Mutating a nanobody against an anti-sigma factor antagonist

The target is an anti-sigma factor antagonist from Alphaproteobacteria.

Target sequence: MSGTISVERSDKETVINIKGRFNFEMHSQFRTAYQEDTSKGQKGRKFVIDLSGTEYIDSSALGMLLLLREEAGTNESDIEIINAKPEIRKILETANFQRLFKIS

Starting nanobody, numbered sequentially along the chain: QVQLVETGGGLVQAGGSLRLSCAASGNTSSIYITGWYRQAPGKQRELVAAIFSDGKTIYADSVQGRFTISRDNAKNAVYLQMNSLTPEDTAVYFCNALLLRSGRYISAKEYWGQGTQVTVSS

Computed backbone of the complex, before any changes:
């Protein structure tokens, strides 16, 4: 079974929860999760990517995270990746994502 | 920059076939994934099929076994062969390219075509 994405929005930030397998099958869902919160001419909204339920990612998932970064128009402090399981955290660190995202 | 142009849409009877083409121009060497998406009236755009730079392919469950995505690197074109079409396949079909670029840091960008209409009549 492919993964699922759920979104929690507040006045401060958008939290995107990713459950199961995070791969390119989820591209449409992932874009929909943040698309409403990126506005023309306005940037700086905080995004939190919660990977606590994520069992698998691949290189396409890394590409999708980079797309969010590009469309949000943000520095590393505006997008945070949290709760990655050890194997997934290692993949992120091997790709040097700690230089692009706040990882905690 | 990359430009994507879709062709091959049209009207076809149920059970028939169409082949969509997505021609890419510009700096295409950075394309990592090319995908076909579709959007039916009143529905969200959904992934149909994608092909990766290494040749890996993925398909939505609803088209598995009926549709085939392929690439011709010499023509910078990606094709979607659509067989056994049903009225549920009626939609505007869009091509999308995801690029990965080197620089001070790795980055990604995507481009969309303008779409081509596919209409399947019963």
């Amino acid at each position: 079974m492919s993964g699922t994405i759920s979104v929690e929005r507040s006045d401060k930030e958008t939290v995107i929860n990713i459950k199961g397998r995070f791969n390119f099958e989820m591209h449409s869902q992932f874009r929909t999760a943040y698309q409403e919160d990126t506005s023309k001419g306005q940037k700086g909204r905080k995004f939190v990517i919660d990977l606590s339920g994520t069992e698998y990612i691949d290189s396409s998932a890394l590409g999708m995270l980079l797309l969010l970064r590009e469309e949000a128009g943000t520095n590393e402090s505006d997008i945070e990746i949290i709760n990655a399981k050890p194997e997934i955290r290692k993949i992120l660190e091997t790709a040097n994502f700690q230089r692009l995202f706040k990882i905690s | 920059q990359v430009q994507l142009v879709e062709t091959g849409g049209g009207l076809v009877q149920a059970g028939g076939s169409l082949r969509l083409s997505c021609a890419a121009s510009g700096n295409t060497s950075s394309i990592y994934i090319t995908g076909w998406y579709r959007q039916a009236p009143g529905k969200q755009r959904e992934l149909v099929a994608a092909i990766f730079s290494d040749g890996k392919t993925i398909y939505a469950d609803s088209v598995q076994g009926r549709f085939t995505i392929s690439r011709d690197n010499a023509k910078n074109a990606v094709y979607l062969q659509m067989n056994s079409l049903t009225p549920e396949d009626t939609a505007v079909y869009f091509c999308n390219a995801l690029l990965l670029r080197s620089g001070r840091y790795i980055s990604a960008k995507e481009y969309w075509g303008q779409g081509t209409q596919v209409t399947v009549s019963s």

Nothing here is measured: all structures and effects on binding are model predictions.

Step 1 assesses Tyr105Trp + Ile106Met + Ala108Asn; the binder is predicted to fall far short of the running best, the starting design. The original CDR3 residues cover helical leucines of the target: Tyr105 on Leu100, Ile106 on Leu66, and Ala108 on Leu66 and Leu67. The variant has no reliable pose. Added bulk and polarity may suit this greasy patch poorly, but the three effects cannot be separated.

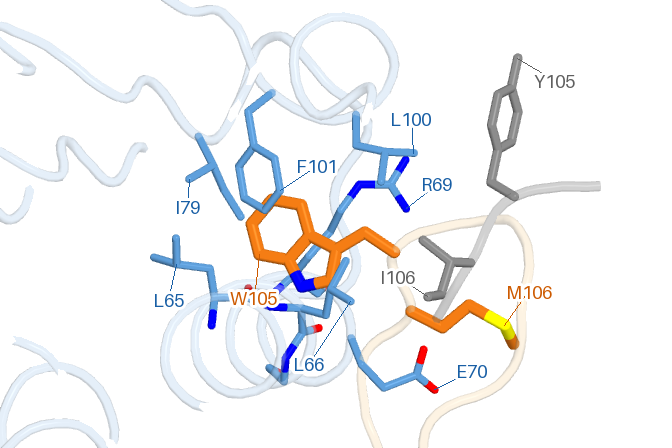
Tyr105Trp and Ile106Met in overlay near target Leu66 and Leu100, with old side chains gray, new ones orange and target residues blue. In every panel, a dashed line is a polar contact in that particular model; a bond that most other predictions lack is treated as absent in the text.

With Tyr32Asp in place in step 2, predicted binding is far weaker than for the running best. In CDR1, Tyr32 both hydrogen bonds to target Ser59 and rests against it. With aspartate the model cannot settle on a complex, perhaps because nothing in this design makes up for the missing ring.

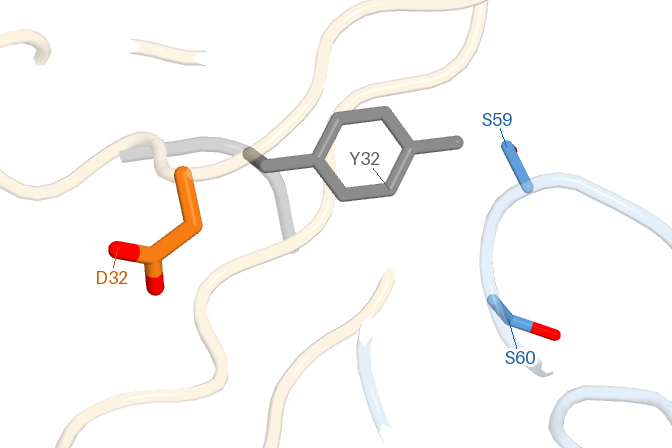
Tyr32Asp beside target Ser59 and Ser60.

In step 3, Ile58Lys + Leu98Ser + Leu100Tyr + Tyr105His renders the binder much less potent in the model. Ile58 in CDR2 lies against target Phe24 and Glu25, while CDR3 Leu98 and Tyr105 meet target Leu67 and Leu100; the binder's own Leu100 is marginal. No dependable pose remains, plausibly because three packing residues become more polar at once.

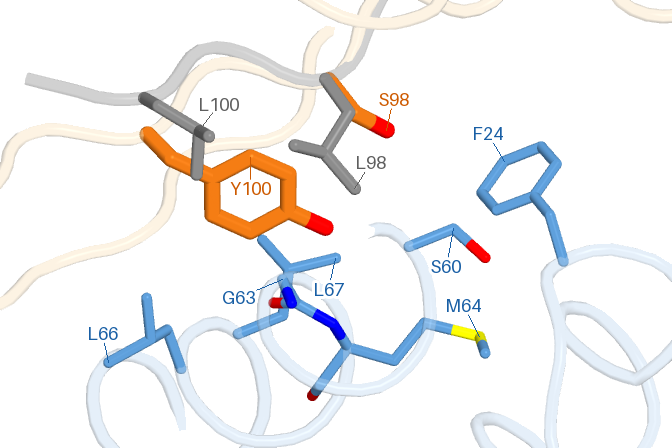
Leu100Tyr and Leu98Ser in overlay near target Gly63, Leu66 and Leu67.

Step 4, Tyr32Asp + Phe52Tyr + Tyr105Thr + Glu110Arg, leaves a much weaker predicted binder, with no convincing placement. Glu110 in CDR3 forms a salt bridge with target Arg31 and a hydrogen bond with His27, so arginine would set like charges together. That is only one suspect, since Tyr32Asp is damaging alone, and the packing of Phe52 on target Ser60 and Tyr105 on target Leu100 is also at stake.

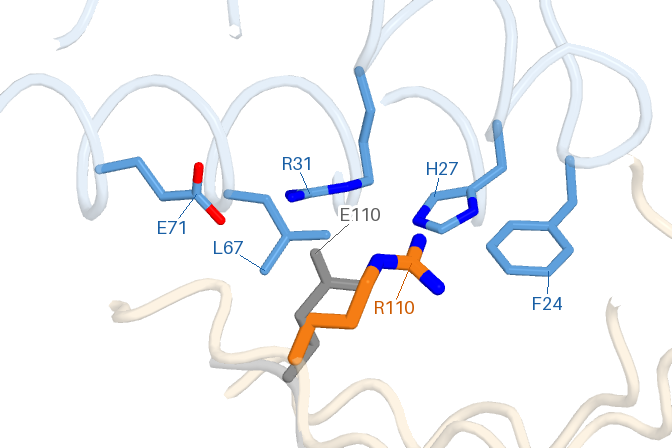
Glu110Arg in overlay near target His27, Arg31 and Glu71.

If Tyr32Glu + Phe52Ala + Leu100Gly is made, in step 5, binding is expected to be far poorer. The rings that cover target Ser59 and Ser60 both go, along with a CDR3 side chain that grazes Gly63 and Leu66. The pose becomes uncertain, possibly because too little surface is left against this helix.

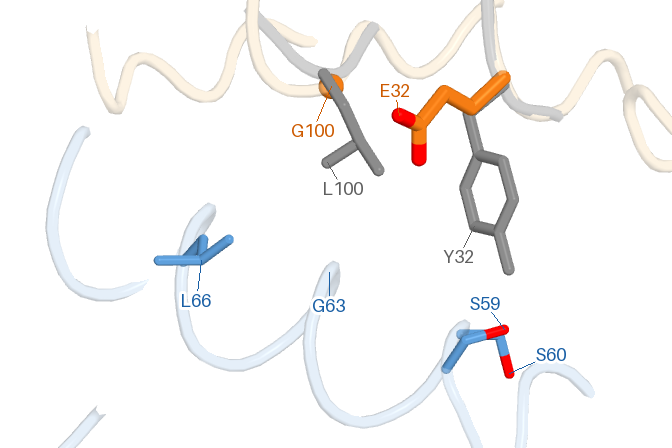
Tyr32Glu and Leu100Gly in overlay near target Ser59, Ser60 and Gly63.

Step 6 assesses Tyr32Asn + Lys56Asn + Ile58Lys; the modelled binder badly underperforms the running best and has no trustworthy pose. Lys56 in CDR2 only brushes target Asp58. The likelier costs are the ring lost at target Ser59 and the charge placed beside target Phe24, though neither is tested separately.

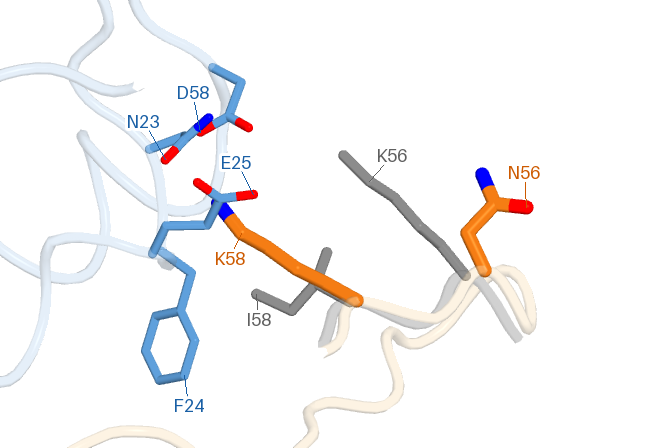
Ile58Lys and Lys56Asn in overlay near target Phe24, Glu25 and Asp58.

With Ser102Leu in place in step 7, predicted binding is stronger, and this becomes the running best. Ser102 in CDR3 has no consistent contact, whereas leucine lightly touches target Ser59, Leu62, Leu66 and Phe97. Binder Leu100 now reaches target Ser59, and Ile106 reaches target Asn96 and Leu100. In exchange, Tyr32 loses its hydrogen bond, and Phe52 and Tyr105 lose their packing. The leucine's own contacts are slight, so the gain may come from the loop settling differently over the hydrophobic patch.

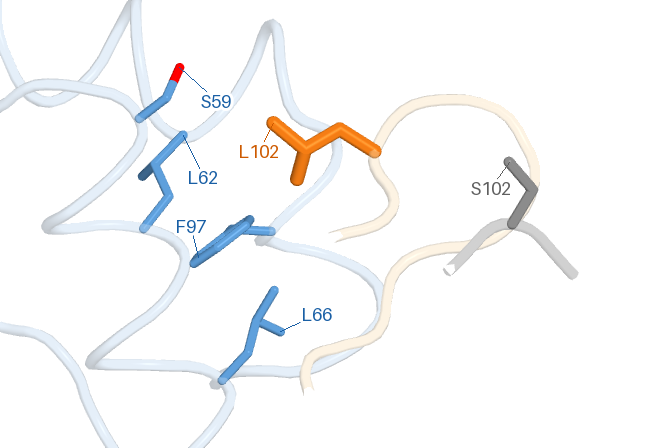
Ser102Leu in overlay near target Ser59, Leu62, Leu66 and Phe97.

In step 8, Tyr32Leu + Ile33Trp + Ile58Tyr + Lys109Gln renders the binder far less potent by prediction. Ile33 in CDR1 and Ile58 both contact target Phe24, Tyr32 covers Ser59 and Ser60, and Lys109 is peripheral. No reliable complex emerges. Two large rings may crowd the space that holds the target's phenylalanine.

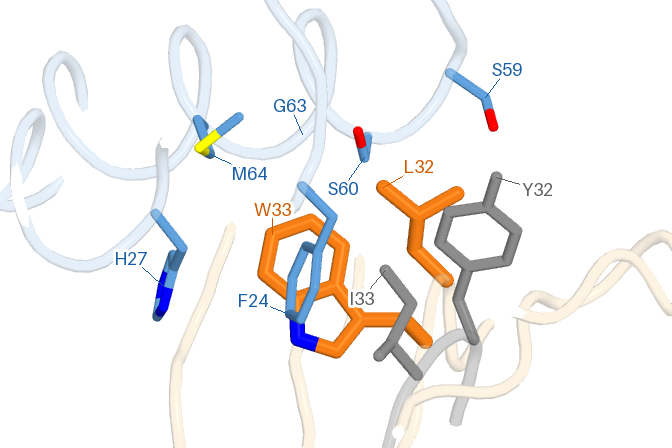
Ile33Trp and Tyr32Leu near target Phe24, Ser59 and Ser60.

Step 9, Ile33Leu + Ile58Trp + Ala108Tyr, leaves a weaker predicted binder that docks differently. Residue 33 moves from target Phe24 to Ser59, and residue 58 from Phe24 and Glu25 to Lys90, Ile91 and Thr94. Tyr108 keeps target Gly63 but loses the alanine's contacts with Leu66 and Leu67. The shift suggests that the original arrangement has little room for these side chains together.

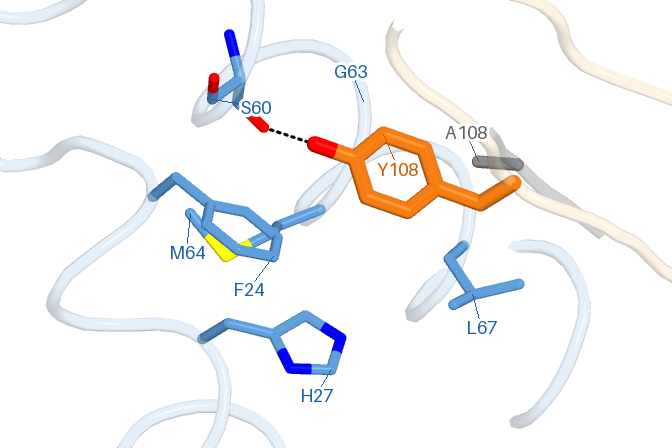
Ala108Tyr in overlay near target Gly63, Met64 and Leu67.

If Tyr32Leu + Leu100Gln + Lys109Leu is made, in step 10, computed binding is far poorer and the pose is unresolved. Binder Tyr32 and Leu100 both lean on target Ser59, while Lys109 just skims Leu67 and Glu70. Disturbing both partners of Ser59 may be the cost.

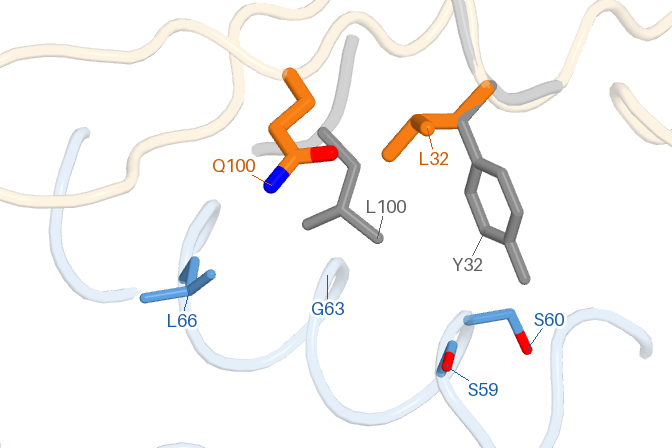
Leu100Gln and Tyr32Leu in overlay near target Ser59, Ser60 and Gly63.

Step 11 assesses Tyr32Asp again, now alongside Leu102; the binder is predicted to underperform the running best by a wide margin. The tyrosine's packing on target Ser59 and Ser60 disappears, the aspartate finds no steady partner, and the binder shifts position. In this setting the ring seems to help hold the pose.

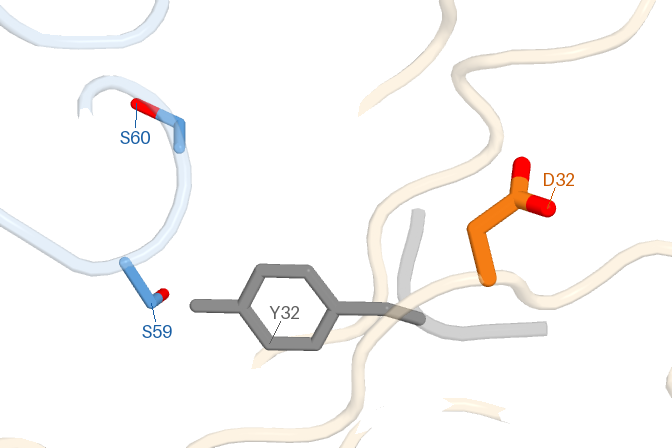
Tyr32Asp near target Ser59 and Ser60.

With Tyr32Asp + Phe52Tyr + Leu100Val + Ile106Leu in place in step 12, predicted binding is stronger, and all four pass into the running best. Asp32 now hydrogen bonds to target Ser59. Where Phe52 made only glancing contact, Tyr52 packs against target Asp58 and Ser60 and hydrogen bonds to both and to the Phe24 backbone. Val100 moves from target Ser59 to Gly63, and Leu106 adds Phe97 to the isoleucine's contacts.

Elsewhere, Lys56 gains a hydrogen bond to target Tyr56, Ile33 reaches Ser60, Leu98 reaches Phe24, and Glu110 is no longer close to the like-charged target Glu71. An aspartate that is harmful alone thus fits in this company, perhaps because Tyr52 secures the same polar patch. No single mutation can take the credit, and step 4 shows that Asp32 with Tyr52 is no guarantee.

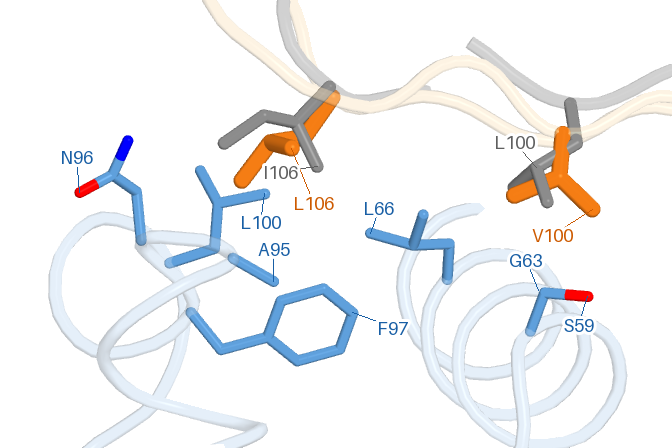
Ile106Leu and Leu100Val near target Gly63, Leu66, Asn96 and Phe97.

In step 13, Asp32Gly + Ile33Phe + Tyr52Lys renders the binder much less potent in the prediction. Gly32 loses the bond to target Ser59, while Phe33 keeps the isoleucine's partners. Lys52 offers one salt bridge with target Asp58 in place of the tyrosine's packing and hydrogen bonds, and Lys56 lets go of target Tyr56. A single charge pair apparently cannot replace this network.

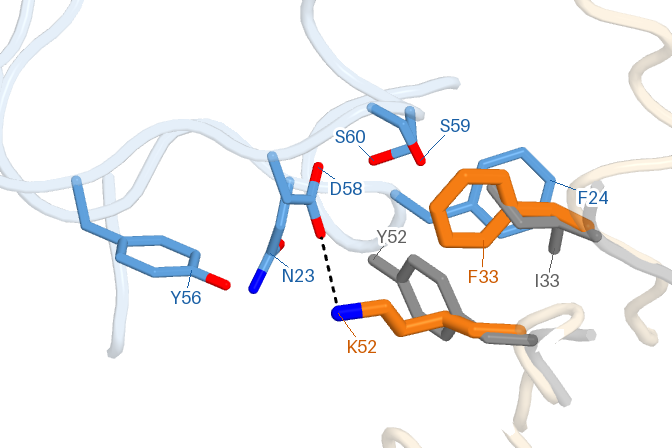
Tyr52Lys and Ile33Phe near target Phe24, Asp58 and Ser60.

Step 14, Ile58Tyr, leaves a weaker predicted binder. The tyrosine keeps target Glu25 but loses Phe24. The hydrogen bonds from Asp32 to target Ser59 and Lys56 to target Tyr56 also vanish, as does Tyr52's packing on Asp58. A compact aliphatic side chain seems to fit best here, consistent with the earlier lysine and tryptophan variants.

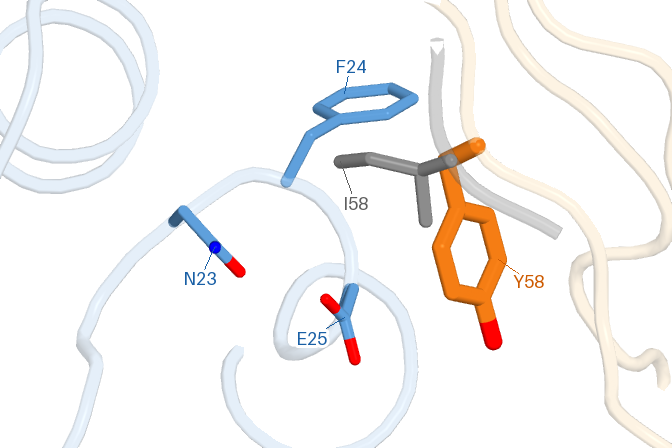
Ile58Tyr beside target Asn23, Phe24 and Glu25.

If Asp32Phe + Arg104Leu + Leu106Ile + Ser107Asn is made, in step 15, binding is expected to be poorer. Phe32 trades the hydrogen bond to target Ser59 for packing on Ser59 and Ser60, and CDR3 residue 104 loses a backbone hydrogen bond with target Arg99. Ile106 keeps the leucine's partners and residue 107 stays marginal. Lys56 again releases target Tyr56, and Leu98 leaves Ser60. The lost hydrogen bonds are a plausible cause.

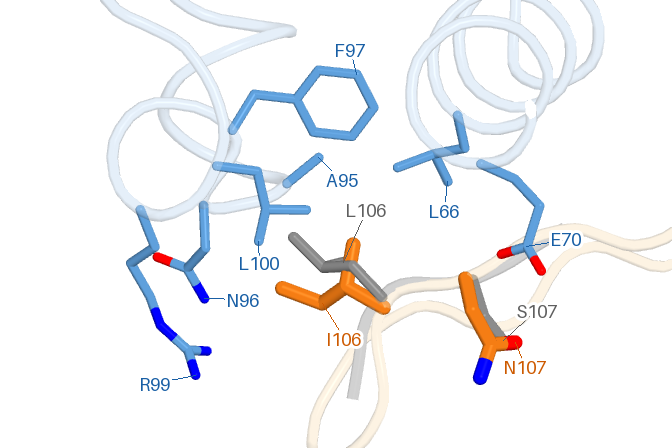
Leu106Ile and Ser107Asn near target Leu66, Asn96, Phe97 and Leu100.

Step 16 assesses Ala108Asn; the binder is predicted to do far worse than the running best, with no credible pose. Ala108 sits against target Gly63, Leu66 and Leu67, a snug, nonpolar spot where a larger amide would probably find neither room nor partners. This may also explain part of step 1 and agrees with the tyrosine in step 9.

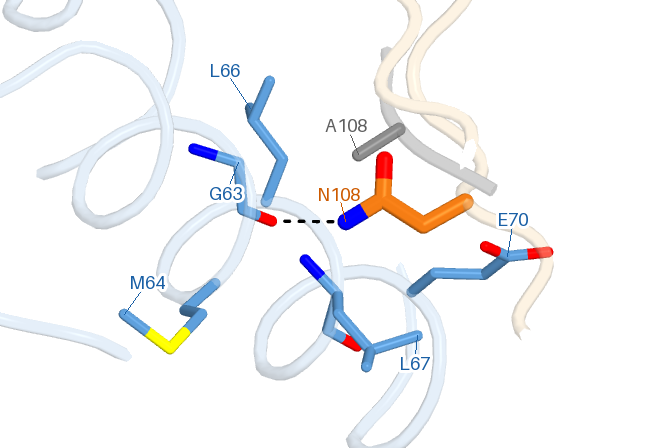
Ala108Asn near target Gly63, Leu66 and Leu67.

With Ile33Val + Lys56Arg + Arg101Asn in place in step 17, predicted binding is stronger, giving a new running best. Arg56 keeps the hydrogen bond to target Tyr56 and adds a salt bridge with Asp58, a natural pairing for its broad guanidinium group. Val33 retains target Phe24 but leaves Ser60, whose backbone now hydrogen bonds to Asp32. Residue 101 in CDR3 skims target Leu66 before and after. The new polar contacts could explain the gain, though no mutation is isolated.

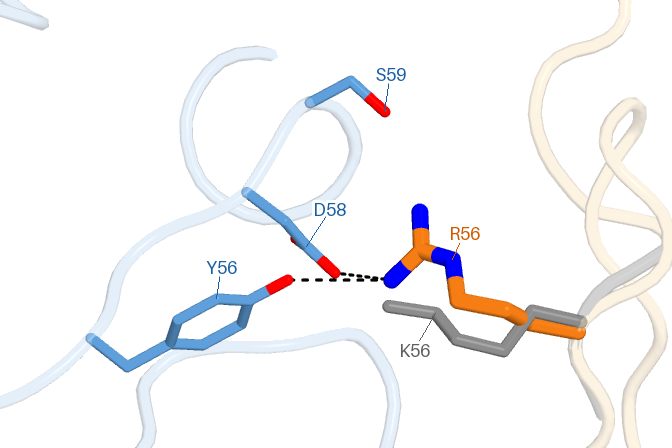
Lys56Arg near target Tyr56, Asp58 and Ser59.

The best design overall carries Tyr32Asp + Ile33Val + Phe52Tyr + Lys56Arg + Leu100Val + Arg101Asn + Ser102Leu + Ile106Leu. It is predicted to bind far better than the start, with a confidently modelled interface.

Its sequence: QVQLVETGGGLVQAGGSLRLSCAASGNTSSIDVTGWYRQAPGKQRELVAAIYSDGRTIYADSVQGRFTISRDNAKNAVYLQMNSLTPEDTAVYFCNALLVNLGRYLSAKEYWGQGTQVTVSS

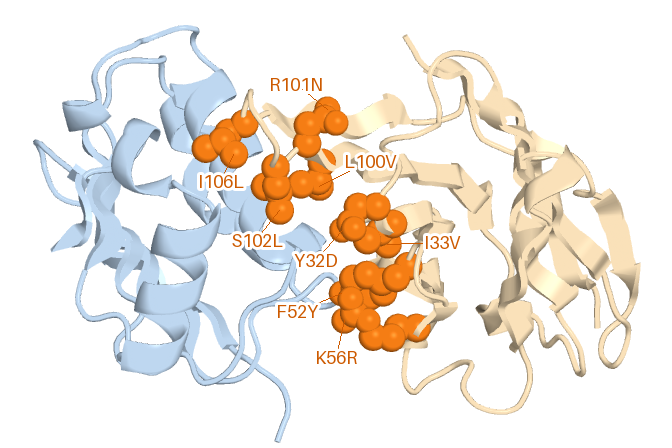
The final complex, with the target pale blue, the binder pale orange and side chains that differ from the start as orange spheres.

The predictions favor enclosing target Phe24 with compact hydrophobic residues, Val33, Ala50, Ile58 and Leu98, supported by framework Tyr37 and Leu47. Over the target's helical patch of Leu62, Gly63, Leu66, Leu67, Phe97 and Leu100, they favor aliphatic CDR3 side chains: Val100, Leu102, Leu106 and a small Ala108.

At target Tyr56, Asp58, Ser59 and Ser60, they favor a polar network from Asp32, Tyr52 and Arg56. The best design also keeps Glu110 paired with target Arg31 and His27, with Tyr37 and Trp112 against that histidine, although these positions are never varied alone.

The predictions argue against bulky rings at binder position 58, larger or polar residues at 108, and stripping several packing contacts or hydrogen bonds at once. They also disfavor swapping Tyr32 for aspartate by itself, which works only together with other changes.